The target was an FAD-binding domain-containing protein from Micrococcaceae.

Target sequence: MVTPALAETTTTIVIGSGFSGLAVAAELNRQGIDAIVVDSFRPSGPGSPAPNTGGISLDALSERTNILRLLEHYALRHELDIRPGTSPLQLNRLGTDAPTEHQWTVLTADGTLSAHSVVFTRGALNQLRRVLHSVGLSTSHELASVMHSLGLYLVGVGDLVVPTTHEILHQAKRAGASISARMAARNSIAVLIPA

Starting nanobody, numbered sequentially along the chain: QVQLQESGGGLVQAGGSLRLSCAASGSILIGFSYGWYRQAPGKQRELVAVITRRRTNAADSVKGRFTISRDNAKNTVYLQMDSLRPEDTAVYYCNAKRFLVPGESYWGQGTQVTVSS

Modelled complex:
Amino acid sequence: MVTPALAETTTTIVIGSGFSGLAVAAELNRQGIDAIVVDSFRPSGPGSPAPNTGGISLDALSERTNILRLLEHYALRHELDIRPGTSPLQLNRLGTDAPTEHQWTVLTADGTLSAHSVVFTRGALNQLRRVLHSVGLSTSHELASVMHSLGLYLVGVGDLVVPTTHEILHQAKRAGASISARMAARNSIAVLIPA
Amino acid sequence: QVQLQESGGGLVQAGGSLRLSCAASGSILIGFSYGWYRQAPGKQRELVAVITRRRTNAADSVKGRFTISRDNAKNTVYLQMDSLRPEDTAVYYCNAKRFLVPGESYWGQGTQVTVSS
């Protein structure tokens, strides 16, 4: 018998737990948009050994540890909700035959998380590309508008290798505005009843 | 290196209440989420409740009856179990997962809860 897994809903799932993902989640929460971060970049099973510290200088090891501590403190300060995802990421769109308000699902270690919208960050571009192919989208003009109509967003990408904090915040604010508008439009349609 | 020790289990009559505690020792700090699992005889271990920094969730079979909470100053997680039923009889395990380091998690030894009719 398979052990039952928890099911949970939220407004937005943020894929990626680097600084960009944490900053996006913090800004969305500040806007009143319920956001949960899902991290899928670490091995979740046996056979994926951590790098041997014998090949890393003390300065490099100390810097990695300090970065992790900073991210953990940032997550505490902003009261972020972070879940370990599966590897590979299992992100699916619910079928059009199932009328639900939460179209996207992600499998986490604790069960299934469903949401209206998904925000991808730089480290999740391959996952975004796969999702776009699965729903029949190709790269073209107006791709962002079509993505947003499906509740898909990309944040933390810019002209530089590492986008600035200002650029990330700006993108997060625009994504939040779009998410809120999309939810308002769905709620209006859902309450219309033909007589 | 984190060690978890559960306490508070025991025998109770149906309709009664118990409060489980999970005390953490070692470097269990701000980067963890916690869960309570249970395993009844002949069944697989199942998730009962989980608490992250801001949210809790519980299995449908215990929603409204079980409440998970945490006290970070004491490094302790609690499971308040009310309106207990005989089907809640199981060994209850505490689990801590480091949410920014996938695969880093810790388990307690378990505490027996027995609910009599």
């Amino acid at each position: 018998m398979v052990t039952p897994a928890l099911a949970e809903t939220t407004t937005t799932i943020v894929i990626g737990s680097g600084f960009s993902g944490l900053a996006v989640a913090a800004e969305l929460n500040r806007q009143g948009i319920d956001a949960i971060v899902v991290d899928s970049f670490r091995p979740s099973g046996p056979g994926s050994p951590a790098p041997n510290t014998g090949g890393i200088s003390l300065d490099a090891l100390s810097e990695r540890t300090n970065i992790l501590r900073l991210l953990e403190h940032y997550a505490l300060r902003h009261e972020l909700d972070i879940r370990p995802g599966t590897s590979p990421l299992q992100l699916n769109r619910l079928g059009t035959d199932a009328p639900t308000e939460h179209q996207w699902t992600v499998l986490t270690a604790d069960g299934t998380l469903s949401a209206h919208s998904v925000v991808f960050t730089r480290g999740a571009l391959n996952q975004l590309r796969r999702v776009l192919h699965s729903v029949g989208l190709s790269t073209s003009h107006e791709l962002a508008s079509v993505m947003h109509s499906l509740g898909l967003y990309l944040v933390g990408v810019g002209d530089l290798v590492v986008p600035t904090t200002h650029e990330i915040l700006h993108q997060a604010k625009r994504a939040g505005a779009s998410i809120s508008a999309r939810m308002a439009a769905r709620n209006s349609i859902a309450v219309l009843i033909p007589a | 290196q984190v060690q978890l020790q559960e306490s508070g289990g025991g025998l109770v009559q149906a309709g009664g209440s118990l409060r489980l505690s999970c005390a953490a020792s070692g470097s269990i700090l701000i980067g963890f989420s916690y869960g309570w699992y249970r395993q009844a005889p002949g069944k697989q271990r199942e998730l009962v409740a989980v608490i992250t920094r801001r949210r809790t969730n519980a299995a449908d079979s215990v929603k409204g009856r079980f409440t998970i909470s945490r006290d970070n100053a004491k490094n302790t997680v609690y499971l308040q179990m009310d309106s207990l039923r005989p089907e809640d009889t199981a060994v209850y395990y505490c689990n801590a997962k480091r949410f920014l380091v996938p695969g880093e998690s810790y388990w307690g030894q378990g505490t027996q809860v027995t609910v009599s009719s």

Nothing was measured in the laboratory, and all structures and binding outcomes here are computed predictions.

The first candidate was R98K, in the binder's CDR3, where Arg98 formed a salt bridge with Glu72 on a target helix. With R98K, the binder was expected to bind much less tightly than the starting design, which remained the baseline. The complex could not be modelled reliably, so there were no new contacts to inspect. Lysine keeps the positive charge, which suggests that charge alone was not enough at this position.

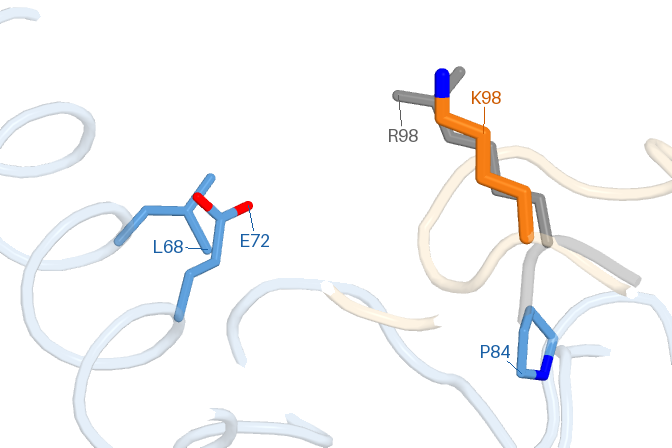
R98K beside target Leu68, Glu72 and Pro84, with the old side chain in gray, the new one in orange and the target's residues in blue. These views use one predicted model apiece and draw its polar contacts as dashes; the discussion ignores those that don't recur across predictions.

R98M exchanged the same arginine, the partner of target Glu72, for a long, uncharged side chain. Computationally, the binder carrying R98M bound less well than the baseline, and the substitution was dropped. Its placement on the target was uncertain. Methionine cannot form a salt bridge, but whether that caused the loss could not be established.

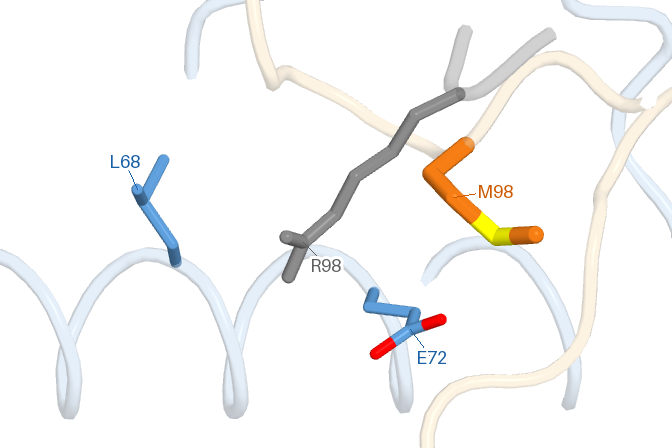
R98M with target Leu68 and Glu72.

L100N changed a CDR3 leucine that lay against target Leu68, Leu71, Glu72 and Ile82. After L100N, the binder was predicted to show a large loss in affinity, and Leu100 stayed. No dependable structure emerged. Asparagine is close to leucine in size, but its amide needs hydrogen-bond partners, and this mostly hydrophobic patch probably offered little to replace the water it would shed.

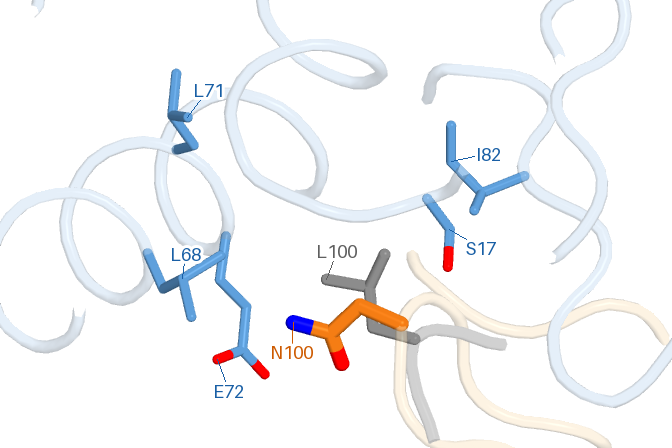
L100N among target Leu68, Leu71, Glu72 and Ile82.

G31L added a side chain in CDR1, where the binder's Gly31 only grazed target Glu72. Modelling G31L suggested better binding to the target, and this candidate became the baseline. Leu31 rested against target Glu72 and Leu76, while the binder's Ile30 lost contact with Glu72 and its Leu100 with target Leu68. The new leucine probably covered helix surface that glycine had left open. Even a glutamate can support such packing, through the nonpolar carbons behind its charged tip.

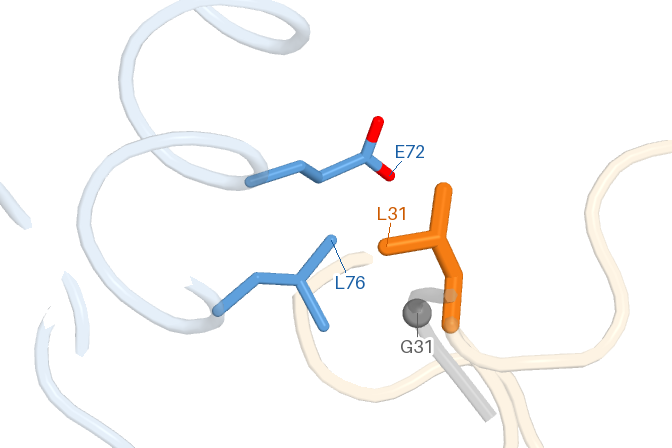
G31L next to target Glu72 and Leu76.

F99I, made with Leu31 in place, altered a CDR3 phenylalanine that touched target Ile82 and Pro84 in that baseline. With F99I, the binder was expected to bind more tightly, and the substitution was carried forward. Ile99 touched only target Ile82. Elsewhere, the binder's Thr52 regained a hydrogen bond to target Asp81 that it had made in the starting design, and its Arg53 lost one to the backbone of target Leu76. The smaller, still hydrophobic side chain may have let the binder settle more comfortably against this target loop.

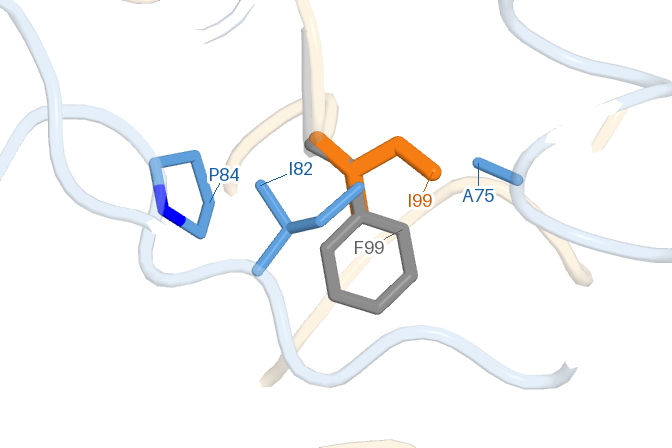
F99I with target Ala75, Ile82 and Pro84.

L100N was then applied to the G31L/F99I baseline, in which the binder's Leu100 contacted target Leu22, Leu71, Glu72 and Ile82. Computationally, this candidate bound very unfavorably compared with the baseline, and it was set aside. Again the prediction did not settle on a bound arrangement. The same result in two backgrounds strengthened the inference that this patch suits a nonpolar side chain.

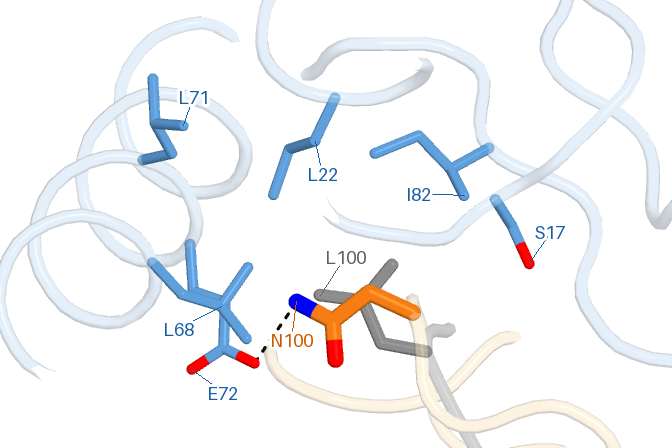
L100N surrounded by target Leu22, Leu68, Leu71, Glu72 and Ile82.

R98Y put an aromatic ring in place of the binder's Arg98, which was still paired with target Glu72. After R98Y, predicted affinity fell far below that of the baseline, so arginine was retained. The modelled complex was too uncertain to show where the tyrosine went. A rigid, bulky ring may have been hard to accommodate here, though no contacts were available to support that reading.

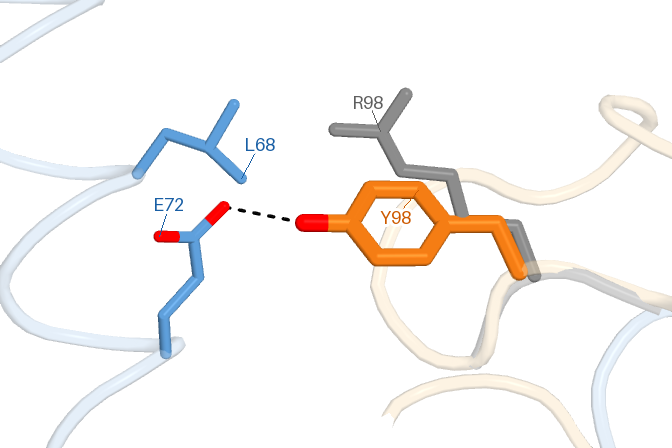
R98Y near target Leu68 and Glu72.

S33T added a methyl group to a CDR1 serine that sat against target Pro84. The calculation for S33T pointed to better binding, and the substitution joined the baseline. Thr33 kept the proline contact and formed a hydrogen bond to the backbone of target Ile82, while the binder's Asn57 came into contact with target Leu6. Threonine's branch restricts how the side chain can turn, which may have held the hydroxyl toward the target backbone.

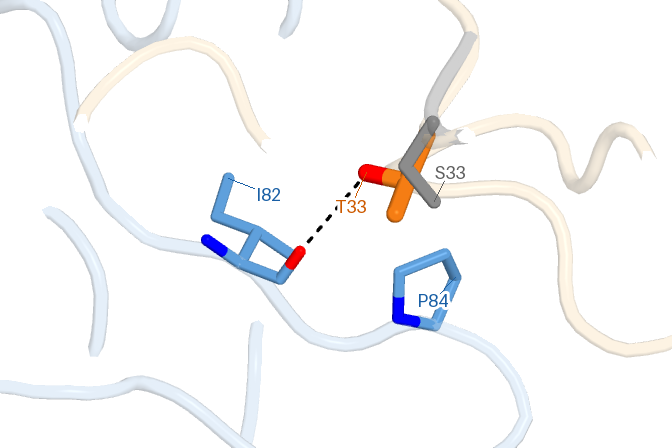
S33T alongside target Ile82 and Pro84.

N57S shortened a CDR2 residue facing a target strand, where Asn57 touched target Leu6 and Glu8 and hydrogen-bonded to the latter. With N57S, the binder was expected to bind more tightly, making G31L/S33T/N57S/F99I the baseline. Ser57 preserved both the hydrogen bond and the packing with Glu8 but no longer reached Leu6. The binder's Lys63 gained a hydrogen bond to the backbone of target Ala7 and its Arg53 met target Glu79, while its Leu100 parted from target Ile82. Serine probably did the same polar job in less space, allowing nearby residues to fit better.

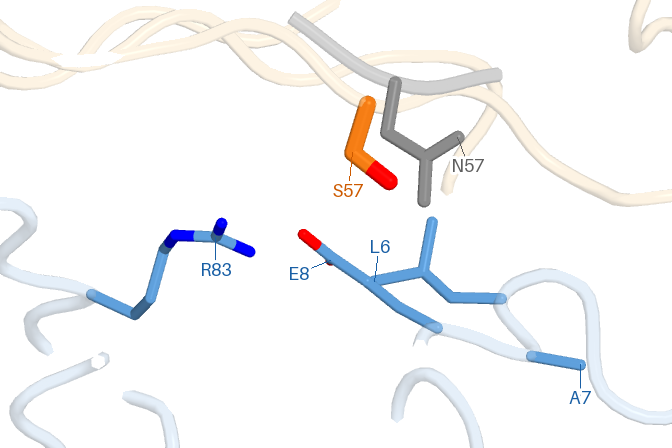
N57S with target Leu6, Ala7, Glu8 and Arg83.

R55L replaced a CDR2 arginine that formed salt bridges with target Glu8, Asp34 and Asp81. That arginine also hydrogen-bonded to target Thr10, lay against Ile36 and Asp81, and sat close to the like charge of target Arg83. Computationally, the binder carrying R55L bound far less well than the baseline, and it was not kept. Leu55 retained only the packing against Asp81. The binder's Leu47 also lost target Leu6 and Asp110, and its Thr52 lost the hydrogen bond to Asp81. A salt bridge from binder Arg54 to target Glu79 and renewed contact between binder Leu100 and target Ile82 did not compensate. The acidic cluster appeared to favor a long, positive side chain, despite the neighboring target arginine.

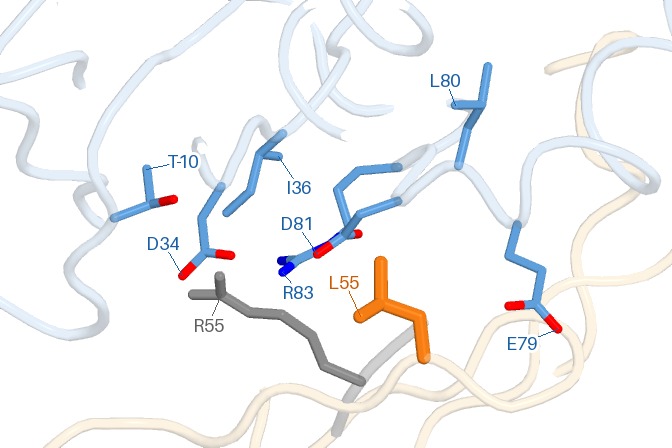
R55L among target Thr10, Asp34, Ile36, Asp81 and Arg83.

L100W enlarged the CDR3 leucine, which now lay against target Leu22, Leu71 and Glu72. After L100W, the binder was predicted to suffer a large drop in affinity, and the baseline stood. There was no trustworthy model of the bound tryptophan. Taken with the asparagine results, this suggested that the site was selective for size and shape as well as hydrophobicity, with the indole probably too large.

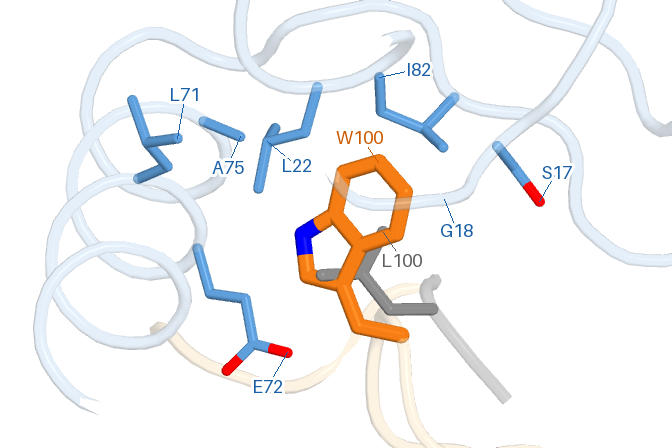
L100W with target Leu22, Leu71, Glu72, Ala75 and Ile82.

I30V trimmed one carbon from a CDR1 isoleucine in contact with target Leu76. Modelling I30V suggested essentially unchanged binding, and the baseline kept Ile30. Val30 made only glancing contact with Leu76. Close packing from this position apparently contributed little, perhaps because the binder's Leu31 also covered that target residue.

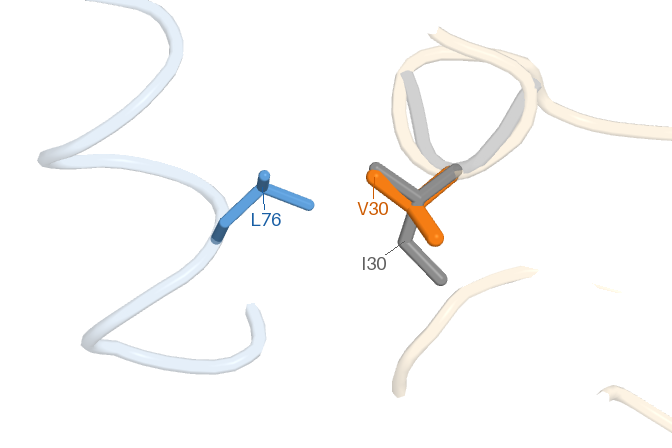
I30V beside target Leu76.

S57R introduced a long, positive side chain where the binder's Ser57 touched and hydrogen-bonded to target Glu8. With S57R, the binder was expected to bind much less tightly, so serine stayed. Arg57 made a salt bridge with Glu8 and packed against both it and target Leu6, but it also approached target Arg83. Hydrogen bonds disappeared between binder Thr33 and the target Ile82 backbone, binder Tyr37 and target Asp110, and binder Thr52 and target Asp81. Added bulk and charge repulsion probably disturbed the wider interface by more than the new salt bridge could repay.

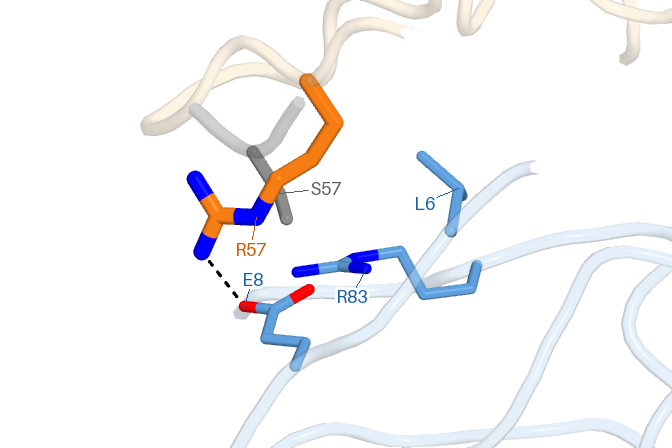
S57R near target Leu6, Glu8 and Arg83.

R98M was tried on the G31L/S33T/N57S/F99I baseline, where the binder's Arg98 continued to pair with target Glu72. Computationally, this candidate compared very unfavorably with the baseline and was discarded. The predicted penalty was large, where it had been more moderate in the starting design. Neither methionine candidate yielded a reliable complex, so contacts could not explain the difference.

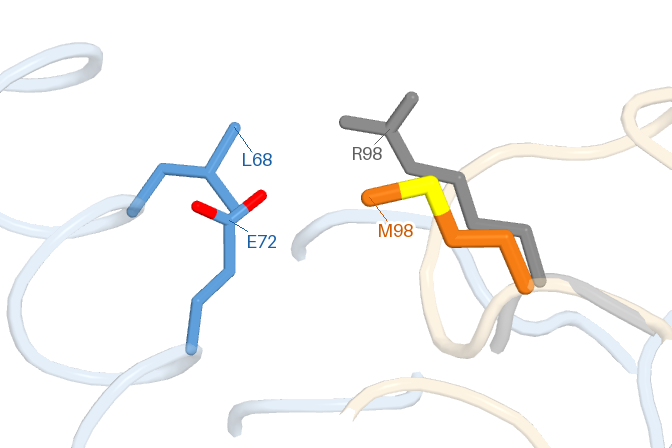
R98M alongside target Leu68 and Glu72.

T52W placed a large ring at a CDR2 threonine that hydrogen-bonded to target Asp81 and sat against Asp81 and Arg83. After T52W, the binder showed a predicted loss in affinity, and Thr52 was retained. Trp52 instead reached target Leu76 and hydrogen-bonded to the backbone of target Leu80. The binder's Arg55 gained a hydrogen bond to the target Glu79 backbone, and its Leu100 touched target Ile82 again. However, binder Thr33 lost its bond to the Ile82 backbone, and binder Arg53 and Arg54 lost their packing with target Glu79 and Asn29, respectively. The ring seemed to force a rearrangement whose new contacts were worth less than those it displaced.

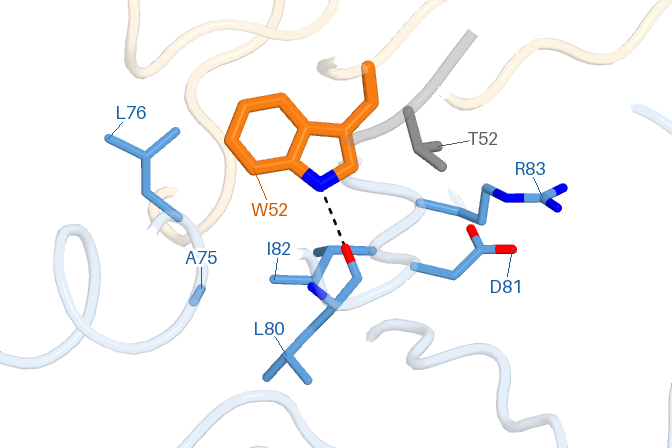
T52W with target Leu76, Leu80, Asp81, Ile82 and Arg83.

R98N substituted a short, neutral amide for the CDR3 arginine paired with target Glu72. The calculation for R98N suggested about the same binding as the baseline, which therefore kept Arg98. Asn98 made no salt bridge and only brushed target Pro84. The binder's Arg53 traded its packing against target Leu76 for hydrogen bonds to the backbones of target Ala75 and Leu76, and its Arg54 gained a salt bridge with target Asp34. Binder Tyr37 lost its hydrogen bond to target Asp110, and binder Thr52 its contact with target Arg83. The Glu72 salt bridge was thus dispensable in this model, possibly because the new CDR2 interactions offset its loss. The contacts did not explain why asparagine was tolerated when lysine, methionine and tyrosine were not.

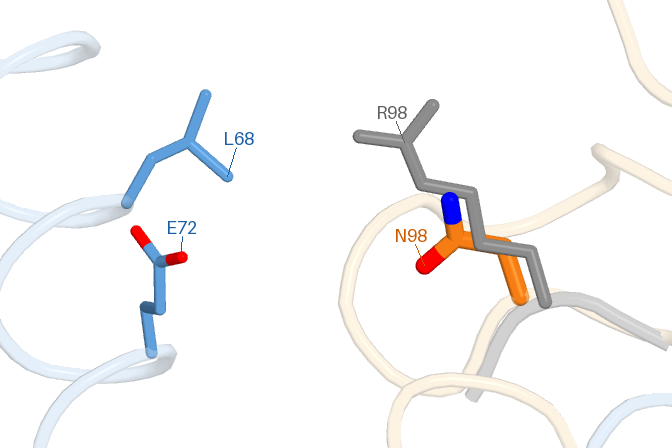
R98N next to target Leu68 and Glu72.

The best design overall was G31L/S33T/N57S/F99I. It was predicted to bind far better than the starting nanobody, and its interface was modelled with confidence.

Final sequence: QVQLQESGGGLVQAGGSLRLSCAASGSILILFTYGWYRQAPGKQRELVAVITRRRTSAADSVKGRFTISRDNAKNTVYLQMDSLRPEDTAVYYCNAKRILVPGESYWGQGTQVTVSS

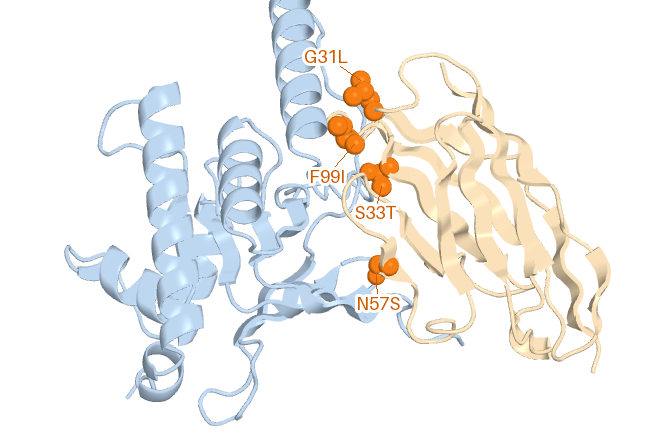
The whole final complex, with the target in pale blue, the binder in pale orange and the side chains of G31L/S33T/N57S/F99I as orange spheres.

The predictions favored a binder that met the target's helical surface and the adjoining loop with medium-sized aliphatic side chains. On the binder, that meant Leu31 against target Glu72 and Leu76, Leu100 against target Leu22, Leu71 and Glu72, and Ile99 against target Ile82. The polar part of the site favored the binder's Arg55 among target Glu8, Asp34 and Asp81. Around it, small hydroxyl-bearing binder residues did best, with Thr33 bonding to the target Ile82 backbone, Thr52 to target Asp81 and Ser57 to target Glu8.

The predictions argued against a polar amide or a large ring at binder position 100, a hydrophobic replacement for Arg55, and bulky side chains at 52 or 57, even when these made new contacts. Position 30 accepted isoleucine or valine. Position 98 accepted arginine or asparagine but none of the other residues tried, so even a charge-preserving substitution there called for caution.